# Reading an antibody interface, one mutation at a time

Our target today is the UPF0235 protein FV233_02995 from Alphaproteobacteria, a member of a protein family whose function is uncharacterized. The binder is an antibody Fv, a heavy-chain and a light-chain variable domain. Residues are numbered sequentially along each chain shown.

Target sequence: MRLTVRLTPRGGRDAVDGWIRDADGAPCLKVRVAAPPVDGAANTALERLIAGSLRIAAGAVQIVAGHQGRMKRLEITGVDDEALAKVFGVPG

Starting design: VH: QVKLVESGGGVVQPGRSLRLSCEASGFTISDSYMHWVRQAPGKGLEWVAVINGKYGVAYYADSVKGRFTISRDNSKNTVFMQMDSLRAEDTAVYYCHREGYHDPGGEDYWGQGTLVTVSS VL: DIQMTQSPSTLSASVGDRVTITCRASQFVYDDLAWYQQKPGKAPKLLIYKASNLASGVPSRFSGSGSETHFTLTISSLQPDDVATYYCQEYDSDTVTFGQGTKVEIK

Computed backbone of the complex, before any changes:
Amino acid sequence: MRLTVRLTPRGGRDAVDGWIRDADGAPCLKVRVAAPPVDGAANTALERLIAGSLRIAAGAVQIVAGHQGRMKRLEITGVDDEALAKVFGVPG
Amino acid sequence: QVKLVESGGGVVQPGRSLRLSCEASGFTISDSYMHWVRQAPGKGLEWVAVINGKYGVAYYADSVKGRFTISRDNSKNTVFMQMDSLRAEDTAVYYCHREGYHDPGGEDYWGQGTLVTVSS
Amino acid sequence: DIQMTQSPSTLSASVGDRVTITCRASQFVYDDLAWYQQKPGKAPKLLIYKASNLASGVPSRFSGSGSETHFTLTISSLQPDDVATYYCQEYDSDTVTFGQGTKVEIK
């Protein structure tokens, strides 16, 4: 399944902050990581945070777009909308 | 008790350099994003620079890029700012700031500032 | 760079009045918006973070609202201790931008 994430600057610690909407009104999950956006460290930390939150393997979460930006598109293997909503809630 | 103490301000001529220090106590800068924020006399707040305490990655305002360098020494729990090629426009009180936007309750801390005066 | 525009520049009100200060971002900043209070000769003090979260120790007469590009700080009943300059500040990028400030005075 696909998930859009916004990675907030200077996150302090790894956390999922909940749902927010982008400028087009589309839902995205607001996420923080402690790792800075250097040498892919923030992207790796994001994948691990999402996988850990869903209790799935880190390799099941892959950034497929937005590697250089704060808006990331993730592909998540082995999870459906119900499982996602159980962990992160439903967009408002 | 959290405390941020800035030092190293003074009066200098244009084109000269100064080095500011900010010693922190009551928290560990290695777990923090540390900023310099300045305020010219009678003016508003202007952000200058930030450093990630753990990784040392830094960002700068366009007005200071290439002239100012933020750094830290985690063993001394201290943030520095090297200010080169100073201009009259750099005259300000310089605050050390620990951002708290992502901490519960906003653990946001400021020093009392150090004055830098750049004049002929 | 993001531009932050506050309105009004100066505000004069009576004790007990409801005071509203606005802040507009030149681009979408989600809820990554803070409000600071600064009294003359003092360092700034955080009032609000994440657009609407009250910082620890801040009186409940302060509140923040808004998202995206338009934000407000409200003082429900102005007190003499609230005479200060107020700054909005976005933190939705690698850099940080303050608004130009709003000076609040008692009539």
């Amino acid at each position: 399944m696909r998930l859009t994430v916004r990675l907030t600057p200077r996150g302090g610690r790894d956390a999922v902050d909940g749902w927010i909407r982008d400028a087009d009104g589309a839902p995205c999950l607001k996420v923080r990581v402690a790792a800075p956006p250097v040498d892919g460290a923030a992207n790796t930390a994001l994948e691990r945070l999402i996988a850990g939150s869903l209790r799935i393997a880190a390799g099941a979460v892959q950034i497929v777009a937005g590697h250089q930006g704060r808006m990331k598109r993730l592909e998540i293997t082995g999870v459906d909308d119900e499982a996602l909503a159980k962990v992160f809630g439903v967009p408002g | 008790q959290v405390k941020l103490v800035e030092s190293g301000g003074g009066v200098v001529q244009p084109g000269r350099s100064l080095r500011l220090s900010c010693e922190a106590s009551g928290f560990t800068i290695s777990d923090s994003y540390m900023h310099w924020v300045r305020q010219a006399p009678g003016k508003g707040l202007e952000w200058v620079a930030v450093i990630n305490g753990k990784y040392g990655v830094a960002y700068y305002a366009d007005s200071v890029k290439g002239r100012f360098t933020i750094s830290r020494d985690n063993s001394k729990n201290t943030v520095f700012m090297q200010m080169d090629s100073l201009r009259a426009e750099d005259t300000a009180v310089y605050y050390c700031h620990r951002e708290g936007y992502h901490d519960p309750g906003g653990e946001d801390y400021w020093g009392q500032g150090t004055l830098v005066t750049v004049s002929s | 760079d993001i531009q932050m525009t506050q309105s009004p520049s100066t505000l004069s009100a009576s004790v007990g009045d409801r005071v509203t200060i606005t802040c507009r971002a030149s681009q979408f900043v989600y809820d990554d918006l803070a409000w600071y209070q600064q009294k003359p000769g003092k360092a700034p003090k955080l009032l609000i973070y994440k657009a609407s979260n009250l910082a620890s120790g801040v009186p409940s007469r302060f509140s923040g609202s808004g998202s995206e590009t338009h934000f407000t700080l409200t003082i429900s009943s102005l007190q003499p201790d609230d005479v200060a300059t107020y700054y909005c500040q976005e933190y939705d990028s690698d850099t940080v931008t303050f608004g130009q400030g709003t000076k609040v005075e008692i009539k």

The site combines strands and loops on the target. It is rich in positive charge, with Arg6, Arg10, Arg13, Arg21, Arg32, Arg70 and Lys30. Asp17 and Asp22 add negative charge, and two stretches are small and tight: Gly11-Gly12 and Ala34-Ala35-Pro36.

Everything I describe, structures and outcomes alike, is computed by modelling the complex and judging its interface, not measured at the bench. Whether any of these designs really binds is unknown. Each design is compared with the baseline, meaning the best design so far.

## 1. Heavy-chain p.Tyr33Lys

We begin in CDR-H1. Heavy-chain Tyr33 lays its aromatic ring against target Arg10. The mutation swaps that ring for a flexible, positively charged chain.

Predicted binding is strongly reduced, and the baseline stays. The model no longer settles on a trustworthy placement, so there are no new contacts to interpret. A likely reason is charge: lysine meets an arginine here, and like charges repel.

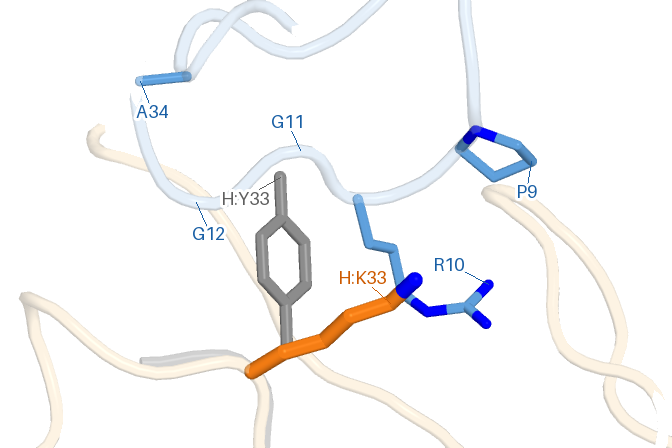
Heavy-chain p.Tyr33Lys laid onto the earlier pose, with the old side chain in gray, the new one in orange, and target Pro9, Arg10, Gly11, Gly12 and Ala34 in blue. Throughout, dashed lines are the polar contacts of just the one model drawn; the text counts only contacts that most of the models share.

## 2. Heavy-chain p.Tyr33Val with p.His102Asp

Two mutations arrive together. Tyr33 still covers Arg10. His102, in CDR-H3, uses its side chain to hydrogen-bond the backbone of target Pro9 and Arg10, and it also rests on Gly11 and Arg32.

Predicted binding is improved, and this pair becomes the baseline. Val33 now sits against Gly11, while Asp102 forms a salt bridge with Arg32 and backbone hydrogen bonds to Arg13 and Arg32. Heavy-chain Asn52 also begins to hydrogen-bond the backbone of Gly11 and Ala34. An acid facing arginine is a plausible help, but the two mutations can't be separated.

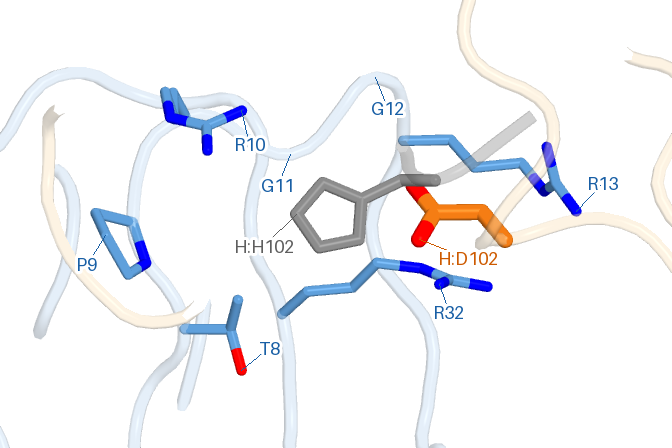
Heavy-chain p.His102Asp with target Thr8, Pro9, Arg10, Gly11, Gly12, Arg13 and Arg32.

## 3. Light-chain p.Asp31Gly

Now CDR-L1. Light-chain Asp31 forms a salt bridge with target Lys30, and glycine removes that side chain entirely.

Predicted binding is improved, and Gly31 joins the baseline. Gly31 itself has no steady contact with the target. Its neighbour Tyr30 gains a backbone hydrogen bond to Lys30 and packing on Met71, but gives up a hydrogen bond to Arg6. Perhaps the smaller residue lets the loop settle differently; the contacts alone don't prove it.

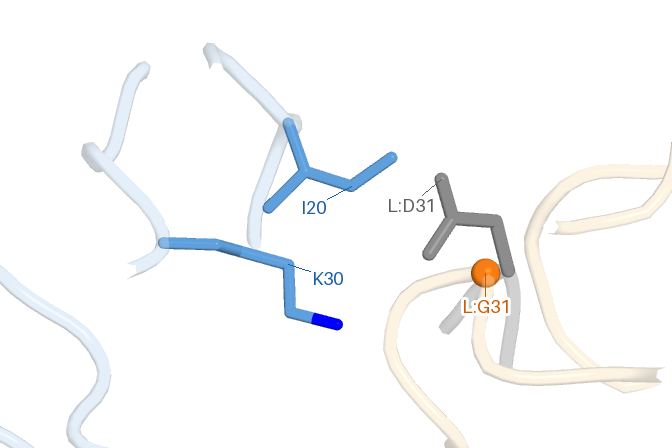
Light-chain p.Asp31Gly with target Ile20 and Lys30.

## 4. Heavy-chain p.Asp103Glu with light-chain p.Asp92Thr

Heavy-chain Asp103, in CDR-H3, forms a salt bridge with target Arg13. Light-chain Asp92, in CDR-L3, pairs with both Arg6 and Arg70, and its backbone also bonds to Arg70. The first mutation keeps the charge and lengthens the chain; the second removes the charge.

Predicted binding is reduced, so neither mutation is kept. Glu103 preserves the Arg13 salt bridge. Thr92 hydrogen-bonds Arg6 but loses Arg70. The missing charge at 92 is the likelier cause, though this pair doesn't isolate it.

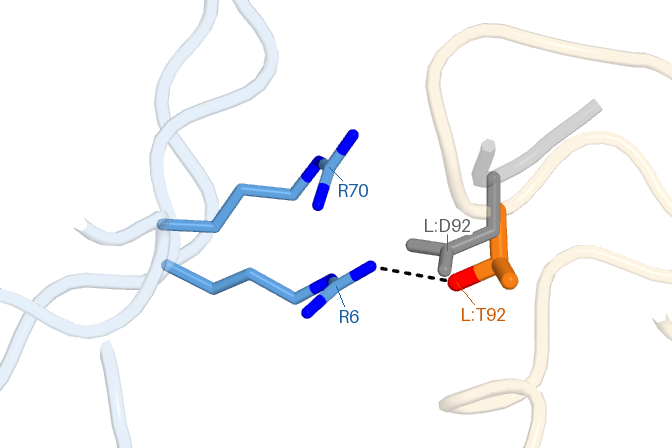
Light-chain p.Asp92Thr with target Arg6 and Arg70.

## 5. Heavy-chain p.Asn52Leu

Heavy-chain Asn52 sits in CDR-H2, where its side chain hydrogen-bonds the backbone of target Gly11 and Ala34. Leucine is similar in size but cannot form those bonds.

Predicted binding is strongly reduced, and Asn52 stays. Leu52 leans on Arg10 instead. Light-chain Lys50 picks up a salt bridge with Asp17, but heavy-chain Tyr59 loses its packing on Arg10 and light-chain Asp94 its backbone bond there. The likely reason is that a greasy side chain leaves polar target backbone without its partner.

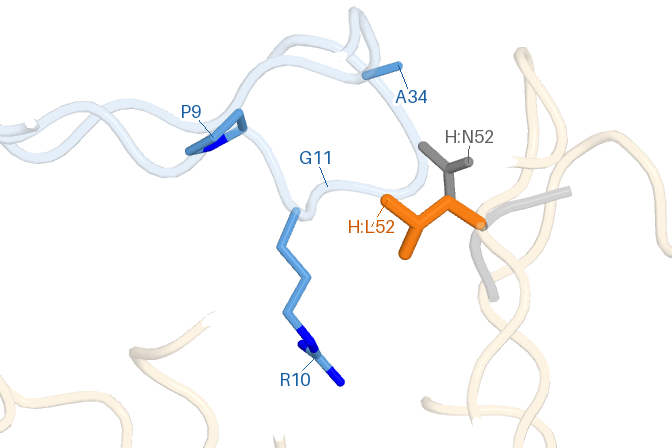
Heavy-chain p.Asn52Leu with target Pro9, Arg10, Gly11 and Ala34.

## 6. Heavy-chain p.Val50Ala with p.Asp102His

Val50, in CDR-H2, only grazes target Arg10. Asp102 holds its salt bridge with Arg32 and a backbone hydrogen bond to Arg13. The mutations trim the first residue and return the second to the starting histidine.

Predicted binding is improved, and both are carried forward. Ala50 still just grazes Arg10, while His102 now rests on Thr8 and Arg32. Several contacts vanish, including the salt bridge between heavy-chain Glu99 and Arg10, so the contacts don't explain the gain. Nor can we say which mutation brings it.

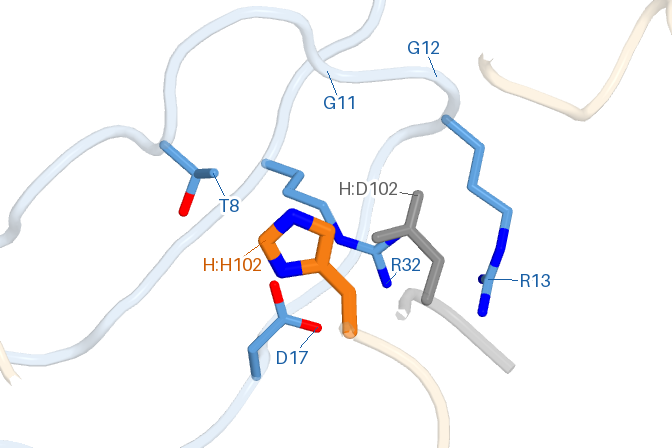
Heavy-chain p.Asp102His with target Thr8, Gly11, Gly12, Arg13, Asp17 and Arg32.

## 7. Light-chain p.Phe28Tyr with p.Asp92Tyr

Phe28, in CDR-L1, packs against target Asp22 and Ala23. Asp92 again pairs with Arg6 and Arg70. One mutation adds a hydroxyl to a ring; the other replaces an acid with a ring.

Predicted binding is strongly reduced, and the baseline stands. Tyr28 keeps Ala23 but not Asp22. Tyr92 packs on Arg6 and keeps its backbone bond to Arg70, but both salt bridges are gone. Losing that charge probably matters, although the Phe28 change may contribute.

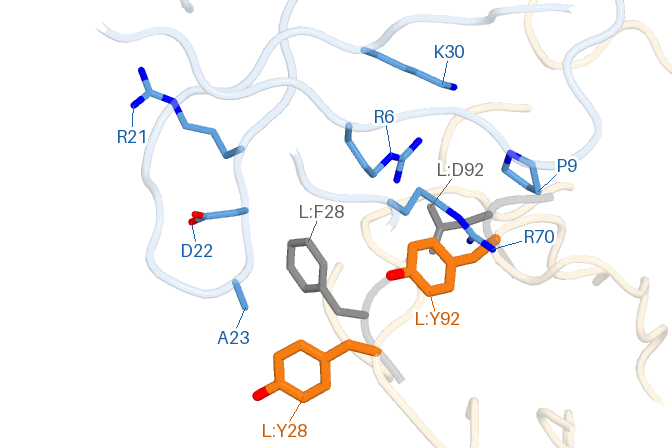
Light-chain p.Phe28Tyr and p.Asp92Tyr with target Arg6, Pro9, Arg21, Asp22, Ala23, Lys30 and Arg70.

## 8. Light-chain p.Tyr30Trp

Light-chain Tyr30, in CDR-L1, packs on target Arg6, Ile20 and Asp22. Tryptophan offers a larger aromatic surface.

Predicted binding is essentially unchanged, and tyrosine is retained. Trp30 keeps all three contacts, adds Cys28 and Met71, and gains a backbone hydrogen bond to Lys30. More contact, then, but no predicted benefit; perhaps tyrosine already supplies the aromatic surface needed.

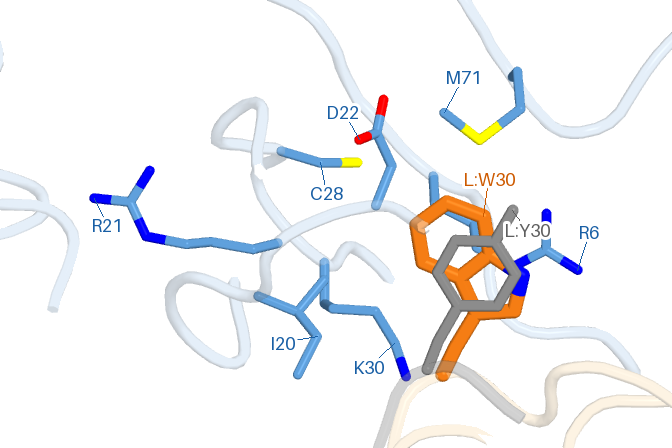
Light-chain p.Tyr30Trp with target Arg6, Ile20, Arg21, Asp22, Cys28, Lys30 and Met71.

## 9. Heavy-chain p.Asn52Asp with light-chain p.Tyr91Phe

We return to Asn52 and its hydrogen bonds to the backbone of target Gly11 and Ala34. Light-chain Tyr91, in CDR-L3, reaches Arg10 through its own backbone. Asparagine becomes a charged acid; tyrosine loses its hydroxyl.

Predicted binding is reduced, and neither mutation is adopted. Asp52 only brushes Gly12 and Ala34, whereas Phe91 keeps the backbone bond to Arg10. The lost Asn52 bonds are the likelier cause, but the pair leaves some doubt.

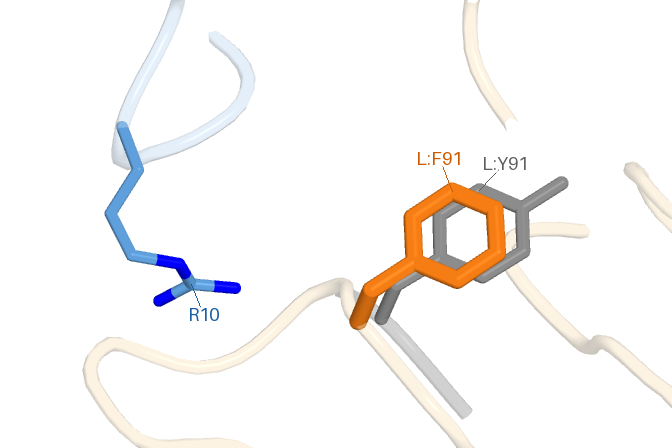
Light-chain p.Tyr91Phe with target Arg10.

## 10. Heavy-chain p.Asp31Asn

Heavy-chain Asp31, in CDR-H1, lightly touches target Gly12 and Arg13. Asparagine keeps the shape and drops the charge.

Predicted binding is about the same, so the baseline doesn't move. Asn31 makes the same light touches. The charge probably matters little here because the residue is barely engaged.

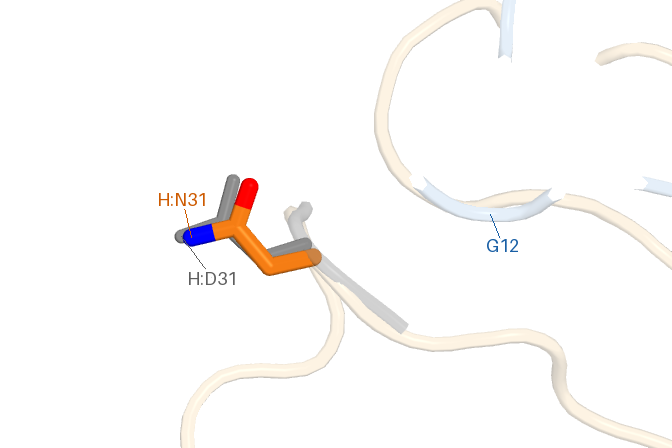
Heavy-chain p.Asp31Asn with target Gly12.

## 11. Light-chain p.Asp92Leu

Here Asp92 changes alone. The acid pairs with target Arg6 and Arg70; leucine is uncharged and greasy.

Predicted binding is strongly reduced, and Asp92 remains. Leu92 retains only a backbone hydrogen bond, now to Arg6. Heavy-chain Val33 and His35 pack on Arg10, but that doesn't compensate. With no second mutation to blame, the lost negative charge is a reasonable explanation.

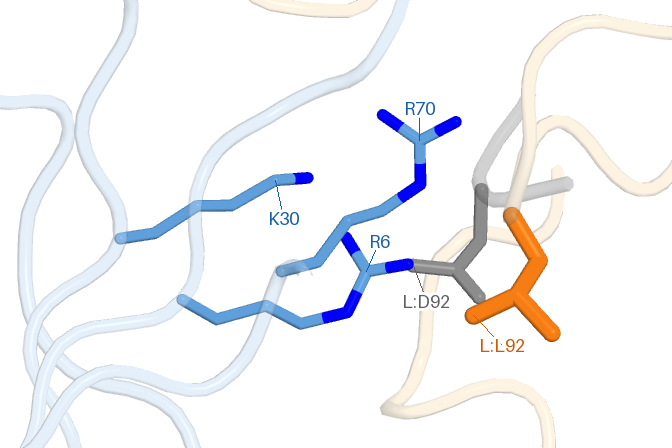
Light-chain p.Asp92Leu with target Arg6, Lys30 and Arg70.

## 12. Heavy-chain p.Ser32Gly

Heavy-chain Ser32, in CDR-H1, has no steady contact with the target. Glycine removes its small polar side chain.

Predicted binding is improved, and Gly32 enters the baseline. The only new contact is a faint touch on target Gly12. That is too little to explain the gain, though a smaller residue may ease the fit of the loop.

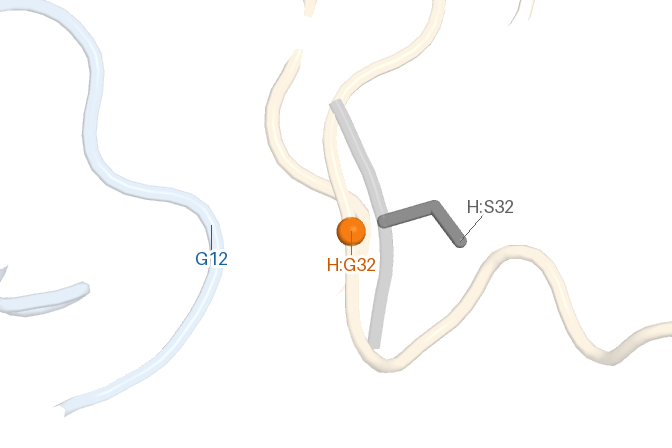
Heavy-chain p.Ser32Gly with target Gly12.

## 13. Light-chain p.Ser93Asp

Light-chain Ser93, in CDR-L3, hydrogen-bonds target Arg10 through its backbone. Aspartate adds negative charge in an arginine-rich neighbourhood.

Predicted binding is reduced, and serine stays. Asp93 keeps the same backbone bond but gains no salt bridge. The contacts don't account for the drop; they show only that the added charge finds no partner.

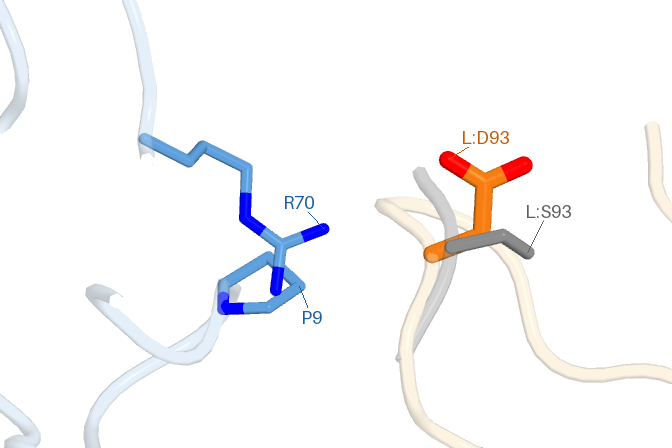
Light-chain p.Ser93Asp with target Pro9 and Arg70.

## 14. Heavy-chain p.Tyr55Met

Heavy-chain Tyr55, in CDR-H2, packs across target Ala34, Ala35 and Pro36. Methionine is also bulky, but not aromatic.

Predicted binding is essentially unchanged, and tyrosine is kept. Met55 covers the same three residues. This patch probably accepts a large, largely nonpolar side chain with or without a ring.

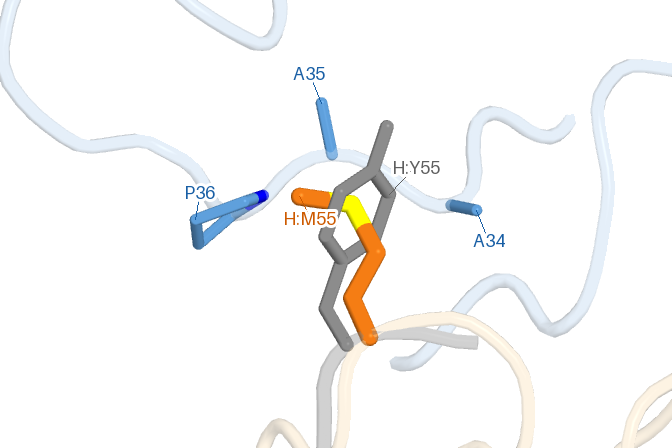
Heavy-chain p.Tyr55Met with target Ala34, Ala35 and Pro36.

## 15. Heavy-chain p.Gly32Ser with p.Val33Tyr

This pair restores two starting residues in CDR-H1. Gly32 faintly touches target Gly12, and Val33 lightly touches Arg10, Gly11 and Gly12.

Predicted binding is strongly reduced, and the baseline holds. Tyr33 packs on Arg10 and Gly11, and His102 reaches Asp17, but Tyr59 loses Arg10 and His102 loses Thr8. Tyrosine's bulk may disturb the surrounding fit, though Ser32 shares the responsibility.

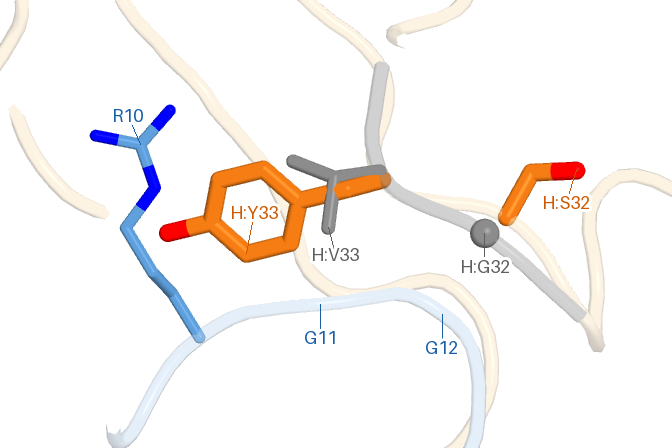
Heavy-chain p.Gly32Ser and p.Val33Tyr with target Arg10, Gly11 and Gly12.

## 16. Light-chain p.Asp92Trp

Asp92 now pairs with target Arg6 and Lys30, with its backbone bonded to Arg70. Tryptophan brings a large ring and no charge.

Predicted binding is strongly reduced, and the acid stays. Trp92 packs on Arg6 and bonds it through the backbone, while Tyr30 loses its own packing there. Aromatic contact apparently doesn't replace negative charge.

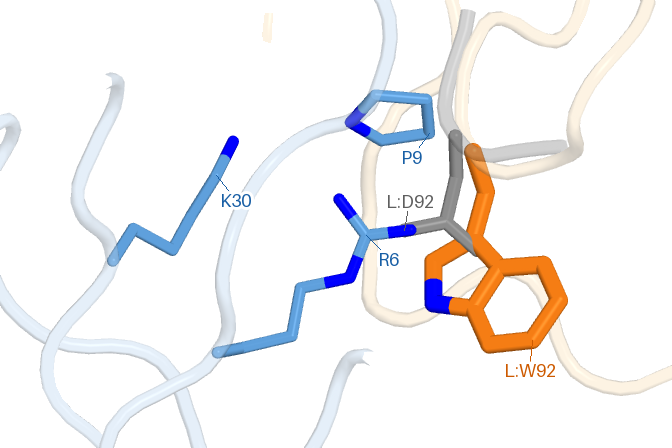
Light-chain p.Asp92Trp with target Arg6, Pro9 and Lys30.

## 17. Light-chain p.Thr95Val

Light-chain Thr95, at the CDR-L3 edge of the interface, barely meets target Arg10. Valine has a similar size without the hydroxyl.

Predicted binding is about the same, so threonine remains. Val95 makes the same marginal contact, which suggests that the hydroxyl contributes little.

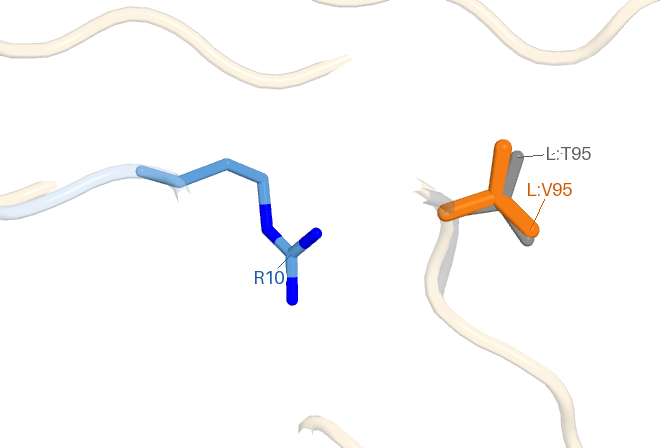
Light-chain p.Thr95Val with target Arg10.

## The final design

The best design is the baseline set by heavy-chain p.Ser32Gly. Relative to the start, it carries heavy-chain Gly32, Val33 and Ala50, and light-chain Gly31. Its predicted binding is far better than the starting design's, with a confidently modelled interface.

Final design: VH: QVKLVESGGGVVQPGRSLRLSCEASGFTISDGVMHWVRQAPGKGLEWVAAINGKYGVAYYADSVKGRFTISRDNSKNTVFMQMDSLRAEDTAVYYCHREGYHDPGGEDYWGQGTLVTVSS VL: DIQMTQSPSTLSASVGDRVTITCRASQFVYGDLAWYQQKPGKAPKLLIYKASNLASGVPSRFSGSGSETHFTLTISSLQPDDVATYYCQEYDSDTVTFGQGTKVEIK

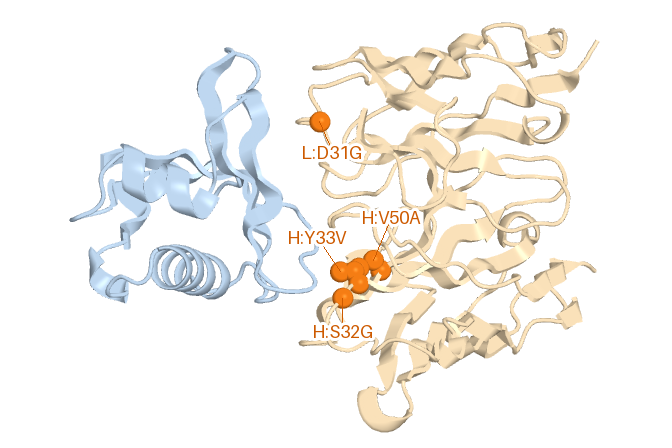
The whole final complex, with the target in pale blue, the binder in pale orange, and the side chains that differ from the start as orange spheres.

## What this target wants from a binder

The predictions favor negative charge at light-chain 92, facing Arg6, Lys30 and Arg70. Leucine and tryptophan each fail there alone, and threonine and tyrosine fail in pairs. In the final model, light-chain Asp32 and Asp94 and heavy-chain Asp103 also form salt bridges with the basic surface. But acid isn't welcome everywhere: light-chain Ser93 is better left alone, and removing light-chain Asp31 helps.

Heavy-chain 52 favors asparagine, whose side chain bonds the backbone of Gly11 and Ala34. Leucine is clearly unfavorable; aspartate looks poor too, though it was tested alongside another change.

Heavy-chain 55 wants bulk over Ala34, Ala35 and Pro36, from tyrosine or methionine. Light-chain 30 accepts tyrosine or tryptophan.

In CDR-H1, glycine is favored at 32. At 33, avoid lysine; valine looks better than tyrosine, but its support comes from paired changes. Heavy-chain 102 is less settled, since aspartate and histidine each arrive in an improving pair.

The broader lesson is to match charge and backbone-bonding needs before adding surface. Here, extra contacts alone don't reliably improve predicted binding.